# Editing a minibinder against a Leucothrix ribosomal subunit interface protein

The target was the ribosomal subunit interface protein from Leucothrix, or possibly one domain of it.

Target sequence: MQTTIHSNDFTLTDALENFIKQQVSQSMAKCSDKIESLKIRLKDVNDPKQVKECSVEVRLAHQAPIVVSKRSDNAYASIREAVSRASRTTLRRVKKRRVKKAGLQL

Starting binder sequence: SPSERQALRRALERRLYRLNKMLYRYEEEAEEGGGPSYEHAREKARLEREWRILMRLLQILDELDQLERRRRQQ

Here is the predicted structure of the unmutated complex.
């Protein structure tokens, strides 16, 4: 699983980068073998002021990507919320595909 | 004060790591089961409140570190 972090117009500190890696490790581990790539984008949204946006794109083999965006006045919170939502959405889709694949031989 | 801020950051990050692990586990259980038990939902809410406090403290520490870094460069 390849992880890329984009932070144009956003100050990506070492602390935030390490936090992102920990969140991905803690939440995505169970589906990491199904994920081709993970793209995380951080943005300062200056209207309203001090809004931090985290967008997560999960690319899966032979499926449409999952895209989640979360905003908060706290960068750590926006990251946690976006990664958690992406993880839950990915797990549901992976689970749904297993059931469909097992049943489609008819 | 900088060394005290770094010690506080490390303590907050260690607590946050464990807290996130518990929260992710509760979130997984809610997705897989028929919903969390009443006691698990109450405990999750308690952990979420602590998690929000930790996130705010970490952001404040980051802002202080950045402000101090700018002052030293002037």
């Amino acid at each position: 699983m390849q992880t890329t972090i984009h932070s144009n117009d956003f100050t990506l500190t070492d602390a935030l980068e390490n936090f992102i890696k920990q969140q991905v490790s803690q939440s995505m581990a169970k589906c990491s073998d199904k994920i081709e790539s993970l793209k995380i984008r951080l943005k300062d949204v200056n209207d309203p002021k001090q809004v931090k946006e985290c967008s997560v794109e999960v690319r899966l083999a032979h499926q449409a990507p999952i895209v989640v965006s979360k905003r908060s006045d706290n960068a750590y919170a926006s990251i946690r919320e976006a990664v958690s939502r992406a993880s839950r959405t990915t797990l549901r889709r992976v689970k749904k595909r297993r059931v469909k694949k097992a049943g489609l031989q008819l | 004060s900088p060394s005290e801020r770094q010690a506080l950051r490390r303590a907050l990050e260690r607590r946050l790591y464990r807290l996130n692990k518990m929260l992710y586990r509760y979130e997984e259980e809610a997705e897989e089961g028929g919903g969390p038990s009443y006691e698990h939902a109450r405990e999750k809410a308690r952990l979420e409140r602590e998690w929000r406090i930790l996130m705010r403290l970490l952001q404040i520490l980051d802002e202080l570190d950045q402000l101090e870094r700018r002052r030293r460069q002037q």

All structures and outcomes here were computed by a predictive model, not measured, and real binding may differ.

## Glu27Tyr, Arg56Lys and Leu58Met

Glu27Tyr, Arg56Lys and Leu58Met together weakened predicted binding. The binder's Glu27 had formed salt bridges with the target's Arg80 and Arg88 and a hydrogen bond to Ser84; tyrosine only grazed them. Lys56 gave up arginine's salt bridge to target Asp73, while Met58 still lay against target Tyr76. The lost charge pairs were a plausible cause, and the starting sequence remained the working design.

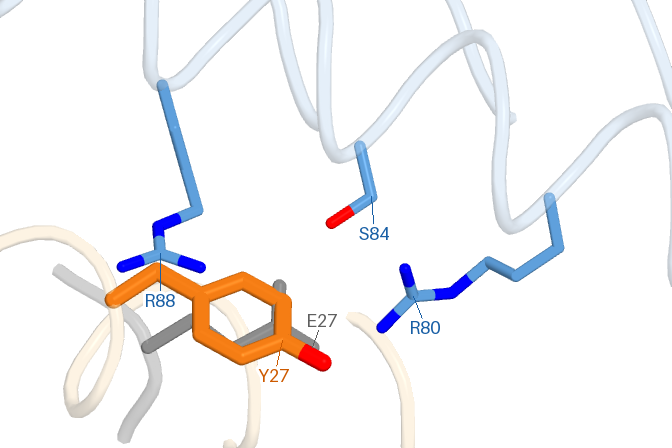
Glu27Tyr beside Arg80, Ser84 and Arg88, with the old side chain gray, the new one orange and target residues blue. The close-ups each come from a single predicted structure, whose polar contacts are dashed; only those that persist from model to model count as bonds in the text.

## Leu16Phe, Glu28Arg and Leu58Ile

With Leu16Phe, Glu28Arg and Leu58Ile, the design was far inferior by the score. The binder's leucines had rested on the target's Phe19 and Tyr76, and its Glu28 had paired with target Lys30. Arginine facing lysine could have been repulsive, but the model found no reliable placement for the binder, leaving the cause uncertain.

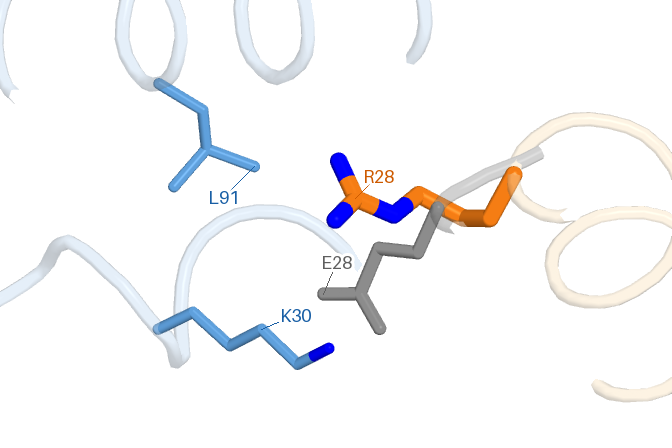
Glu28Arg with the target's Lys30 and Leu91.

## Leu23Glu

Leu23Glu alone was expected to hurt binding. Leucine had hardly reached the target's Arg80, whereas glutamate formed a salt bridge with it, as did the binder's Glu48. However, binder residues Tyr17, Asn20 and Tyr24 lost their hydrogen bonds to target Gln26, Arg80 and Gln23, respectively. The new charge pairs apparently did not repay that disruption.

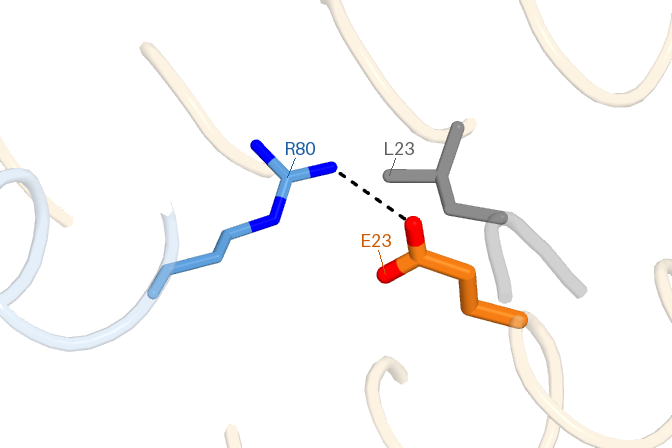
Leu23Glu with the target's Arg80.

## Pro36Leu and Arg56Tyr

Pro36Leu with Arg56Tyr strengthened predicted binding, and this became the working design. Binder position 36, in a loop, had no lasting target contact before or after. On the second helix, Tyr56 lost the salt bridge to target Asp73 and only brushed Asn74, while the binder's Glu31 shifted its packing from target Arg88 to Arg92. These contacts did not explain the gain.

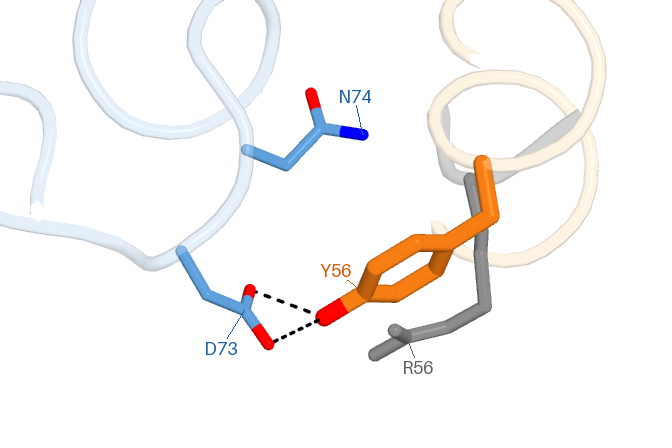
Arg56Tyr with the target's Asp73 and Asn74.

## Glu27Asp and Asp62Ser

The modelled interface deteriorated sharply with Glu27Asp and Asp62Ser, and no trustworthy arrangement of the complex emerged. Both edits shortened binder side chains with polar partners: Glu27 had engaged the target's Arg80, Ser84 and Arg88, and Asp62 had hydrogen-bonded to its Tyr76. Loss of reach at either site might have been responsible.

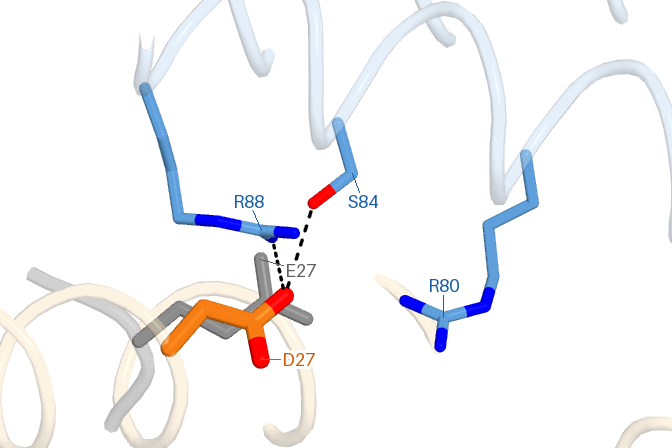
Glu27Asp with the target's Arg80, Ser84 and Arg88.

## Glu27Asp, Glu28Tyr and Glu31Asp

Combining Glu27Asp, Glu28Tyr and Glu31Asp gave weaker predicted binding. Asp27 lay against target Arg88 without glutamate's salt bridges. Tyr28 traded the salt bridge to target Lys30 for packing on Lys30 and Leu91, and Asp31 no longer paired with target Arg92. Keeping a negative charge seemed insufficient when the side chain fell short.

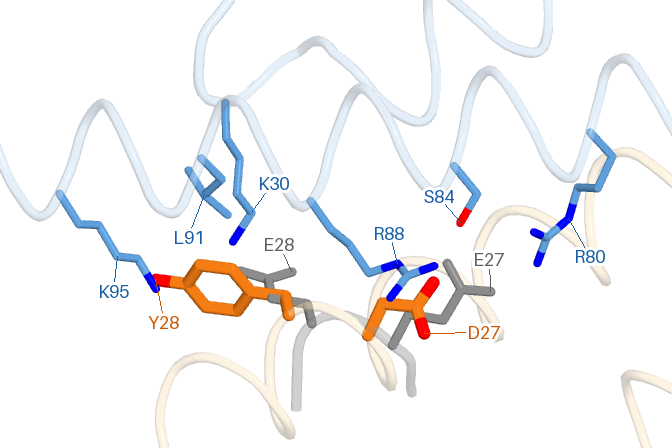
Glu27Asp and Glu28Tyr among the target's Lys30, Arg80, Ser84, Arg88 and Leu91.

## Lys21Arg, Glu27Asp and Glu28Ala

The design carrying Lys21Arg, Glu27Asp and Glu28Ala was inferior by the score. Arg21 made fuller contact with target Gln26 than lysine had, but Asp27 again missed the target's arginines as salt-bridge partners, and Ala28 could not pair with its Lys30. The binder's Glu31 and Arg52 also lost their bridges to target Arg92 and Glu81. The broad loss of charge pairing probably outweighed the extra packing.

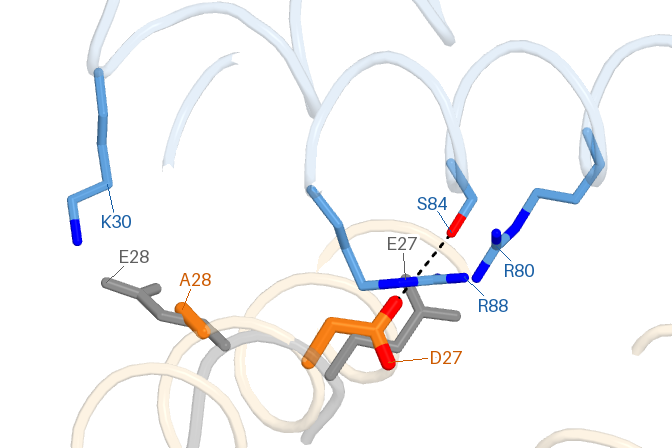
Glu27Asp and Glu28Ala with the target's Lys30, Arg80, Ser84 and Arg88.

## Asn20Lys, Leu23Ile and Glu28Tyr

Predicted binding was much weaker after Asn20Lys, Leu23Ile and Glu28Tyr. Lysine put a positive charge where the binder's Asn20 had hydrogen-bonded to target Arg80, and tyrosine removed the acid facing target Lys30. Leu23 had made little contact. Unfavorable electrostatics was a reasonable guess, but the binder's position was too uncertain to confirm it.

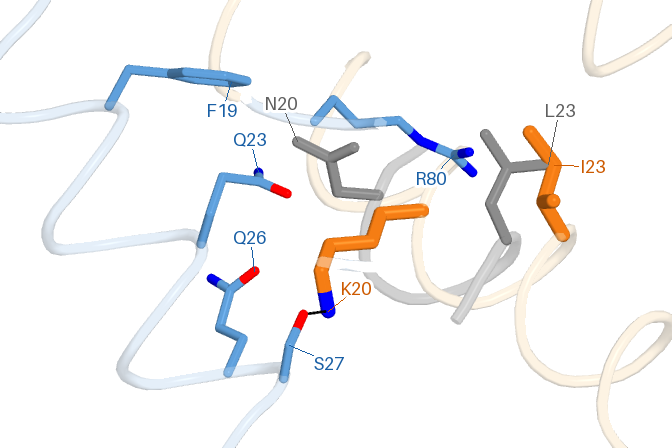
Asn20Lys and Leu23Ile near the target's Phe19, Gln23, Gln26 and Arg80.

## Arg9Asn

Arg9Asn by itself made the design far inferior by the score. Arginine had only skimmed the target's Ala15 and Tyr76, and asparagine skimmed just Ala15. The binder's Asp62 and Gln66 gained contacts with target Thr13 and Thr11, while its Arg52 lost the salt bridge to target Glu81. The binder may have shifted, though the local contacts could not account for so large a drop.

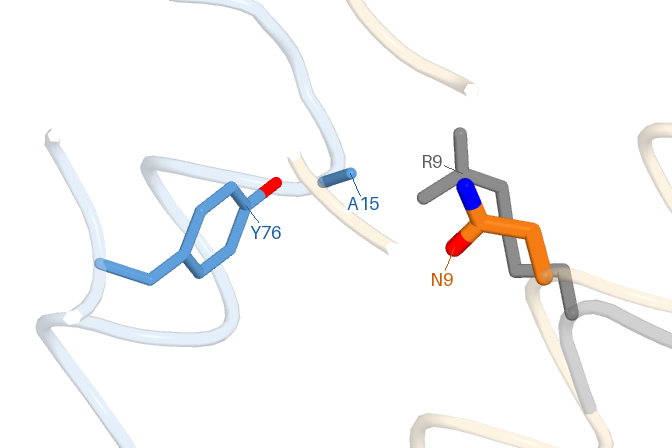
Arg9Asn with the target's Ala15 and Tyr76.

## Asn20Thr and Glu28Trp

Under Asn20Thr and Glu28Trp, the modelled interface deteriorated. Thr20 leaned on the target's Phe19 and Gln23 instead of hydrogen-bonding to Arg80, and Trp28 covered target Lys30 and Leu91 without a salt bridge. The binder's Tyr17 and Tyr24 also lost hydrogen bonds to target Gln26 and Gln23. Added packing appeared a poor substitute for these polar interactions.

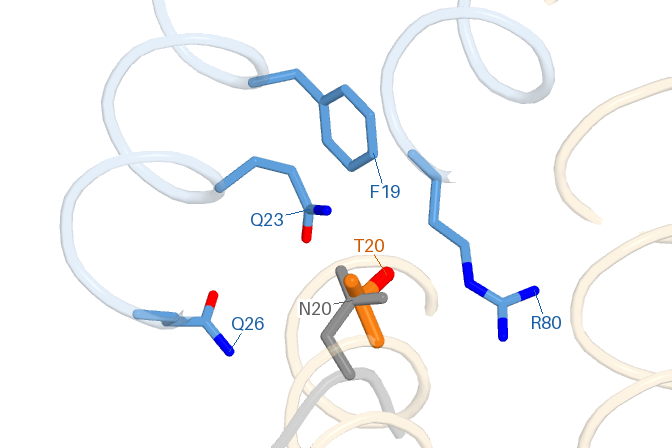
Asn20Thr with the target's Phe19, Gln23, Gln26 and Arg80.

## Glu27Leu and Tyr56Phe

Glu27Leu and Tyr56Phe were expected to hurt binding. Leucine fitted against the target's Ser84 and Arg88 but could form neither glutamate's hydrogen bond nor its salt bridges. Phe56, like tyrosine, had little contact with target Asn74. Position 27 was the likelier cause, although the binder's Arg52 also lost its pairing with target Glu81.

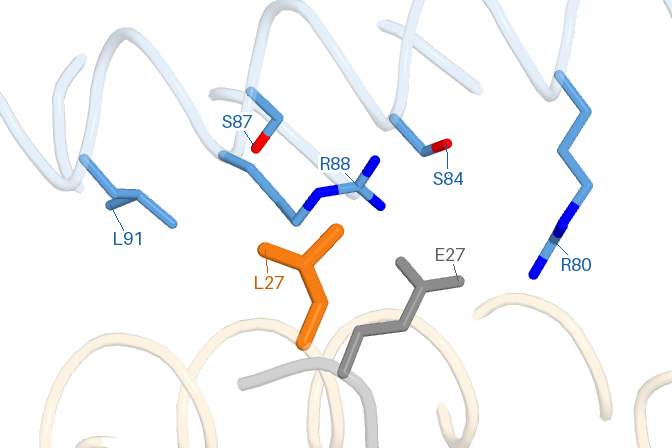
Glu27Leu with the target's Arg80, Ser84 and Arg88.

## Tyr17Ala

Tyr17Ala weakened predicted binding. Tyrosine had lain across the target's Gln22 and Gln26, with a backbone hydrogen bond to Gln26, whereas alanine scarcely met Gln26. As a lone edit, it suggested that this stretch of target helix favored a large side chain.

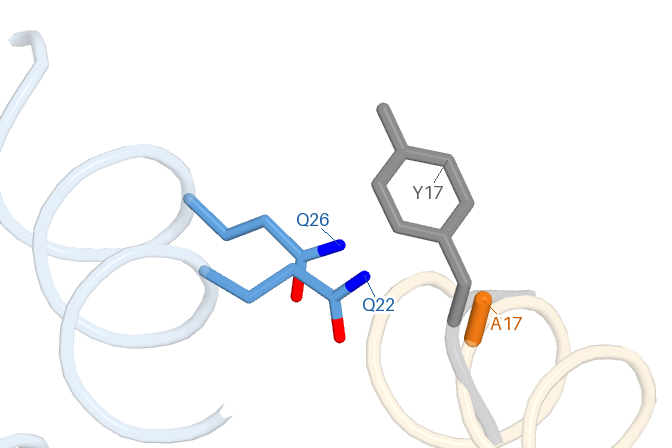
Tyr17Ala with the target's Gln22 and Gln26.

## Tyr17Phe, Lys21Pro and Tyr24Asp

Tyr17Phe, Lys21Pro and Tyr24Asp left the score essentially unchanged and were not carried forward. Phe17 kept tyrosine's contacts and added the target's Phe19 and Gln23. Asp24 exchanged the ring's broad packing and hydrogen bond to target Gln23 for a salt bridge to Arg80 and a hydrogen bond to Ser84. Pro21 remained peripheral, though proline can strain a helix. Gains and losses may have cancelled.

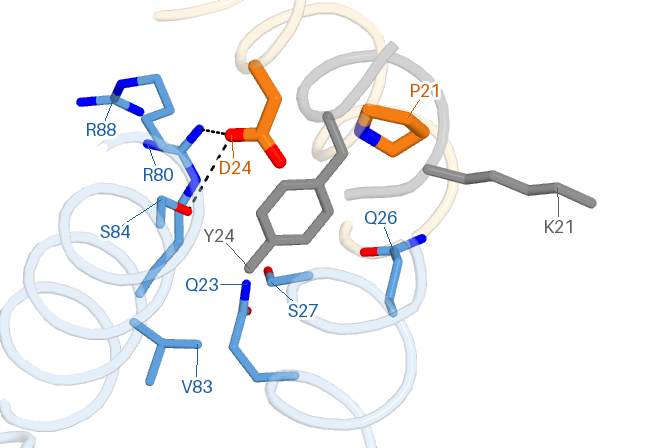
Tyr24Asp and Lys21Pro near the target's Gln23, Gln26, Ser27, Arg80 and Ser84.

## Met55Ala

Met55Ala improved the modelled interface and entered the working design. Alanine kept the backbone hydrogen bond to target Asn74 but gave up methionine's packing on Phe19 and Tyr76, which the binder's Trp51 took over. The smaller residue perhaps let the helix settle better, even though some binder contacts with target Arg80 and Arg88 were lost.

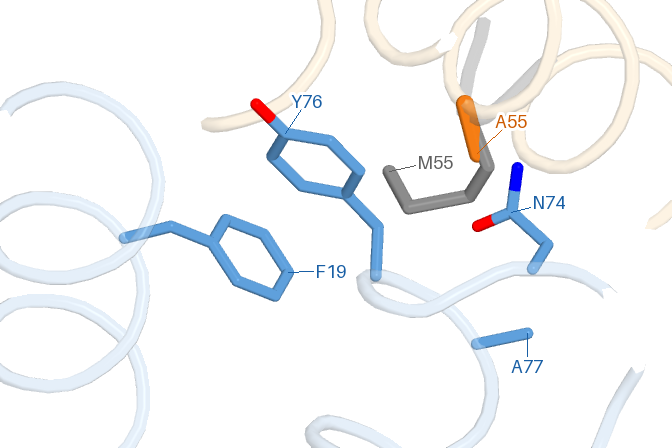
Met55Ala with the target's Phe19, Asn74, Tyr76 and Ala77.

## Leu16Phe, Tyr17Phe and Trp51Gln

With Leu16Phe, Tyr17Phe and Trp51Gln, predicted binding was stronger, and all three joined the working design. Phe16 reached target Arg80 as well as Phe19, and Phe17 spread over target Phe19, Gln22, Gln23 and Gln26. Gln51 replaced tryptophan's packing with a hydrogen bond to Arg80, and the binder's Asn20 gained hydrogen bonds to Gln23 and Gln26.

The first helix seemed to take over covering target Phe19. No single edit could be credited, since both phenylalanines had appeared earlier in combinations that brought no gain.

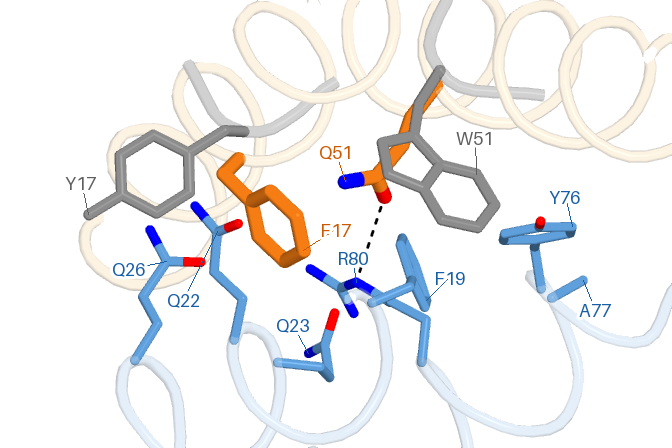
Tyr17Phe and Trp51Gln among the target's Phe19, Gln22, Gln23, Gln26, Tyr76 and Arg80.

## Arg9Phe and Ala55Tyr

Arg9Phe with Ala55Tyr was expected to hurt binding greatly, and the model could not place the binder with confidence. Arg9 had rested on target Ala15, and Ala55 had sat close to target Asn74. Crowding by tyrosine would fit the earlier benefit of alanine, but replacing Arg9 had already proved costly on its own.

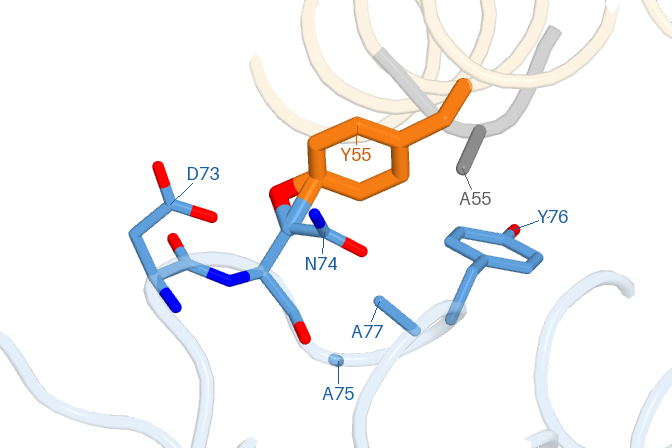
Ala55Tyr with the target's Asp73, Asn74, Ala75, Tyr76 and Ala77.

## Phe17Gln, Tyr24Phe and Glu27Ala

The modelled interface deteriorated with Phe17Gln, Tyr24Phe and Glu27Ala. Gln17 hydrogen-bonded to target Gln22 but no longer covered Phe19 or Gln23. Lacking a hydroxyl, Phe24 lost the hydrogen bonds to target Gln23, Ser27 and Ser84, and Ala27 lost the salt bridges to target Arg80 and Arg88. Any of these could have contributed.

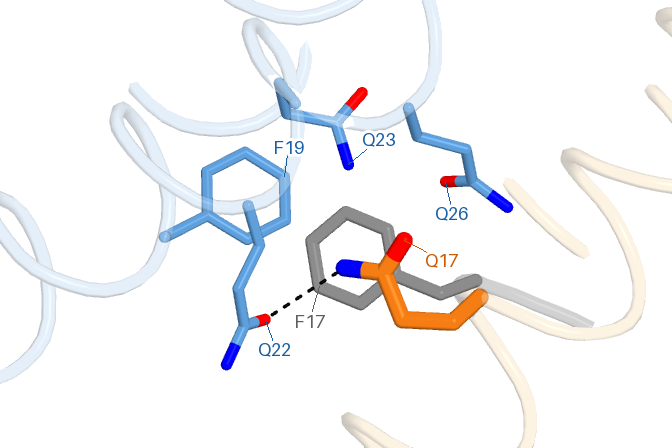
Phe17Gln with the target's Phe19, Gln22, Gln23 and Gln26.

## Phe17Leu, Glu31Asp and Arg52Glu

Phe17Leu, Glu31Asp and Arg52Glu produced a design that was inferior by the score. Leu17 kept phenylalanine's partners, and Asp31 paired with target Arg88 as well as Arg92. Glu52, however, lost arginine's salt bridges to target Asp73 and Glu81, its hydrogen bond to Ser72 and its packing on Ala77. Charge reversal beside those acids was the most plausible culprit.

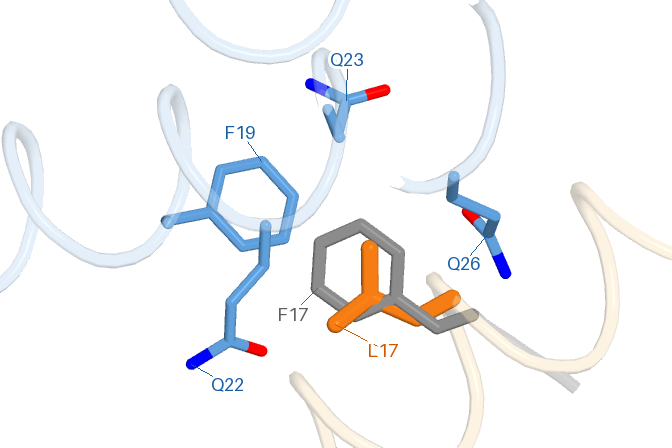
Phe17Leu with the target's Phe19, Gln22, Gln23 and Gln26.

## The final design

The best design carried Leu16Phe, Tyr17Phe, Pro36Leu, Trp51Gln, Met55Ala and Arg56Tyr. It was far superior to the start by the score, with a confidently modelled interface.

Final binder sequence: SPSERQALRRALERRFFRLNKMLYRYEEEAEEGGGLSYEHAREKARLEREQRILAYLLQILDELDQLERRRRQQ

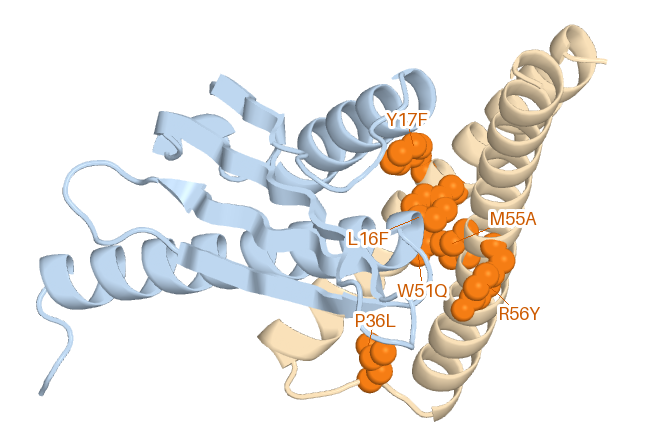
The final complex, with the target pale blue, the binder pale orange and side chains differing from the start as orange spheres.

## What this target wants from a binder

On the binder's first helix, the predictions favored large hydrophobic residues at 16 and 17, over the target's Phe19 and nearby glutamines. Asn20 and Tyr24 supplied hydrogen bonds around target Gln23, although a combination containing Asp24 was tolerated. Glutamates at 27, 28 and 31 matched the target's basic Arg80, Arg88, Lys30 and Arg92. Every design replacing Glu27 or Glu28 scored lower, though always alongside other edits.

On the second helix, the favored design had Gln51 bonding to target Arg80, a positive Arg52 between target Asp73 and Glu81, and a small residue at 55. Binder residues Tyr56 and Gln59 engaged the target's Asp73 and Asn74 loop, while Leu58 and Asp62 held its Tyr76.

The predictions argued against replacing Arg9, trimming position 17 to alanine or placing glutamate at 23. Less directly, they disfavored bulk at 55, reversed charges at 28 or 52, and trading the first helix's salt bridges for packing alone.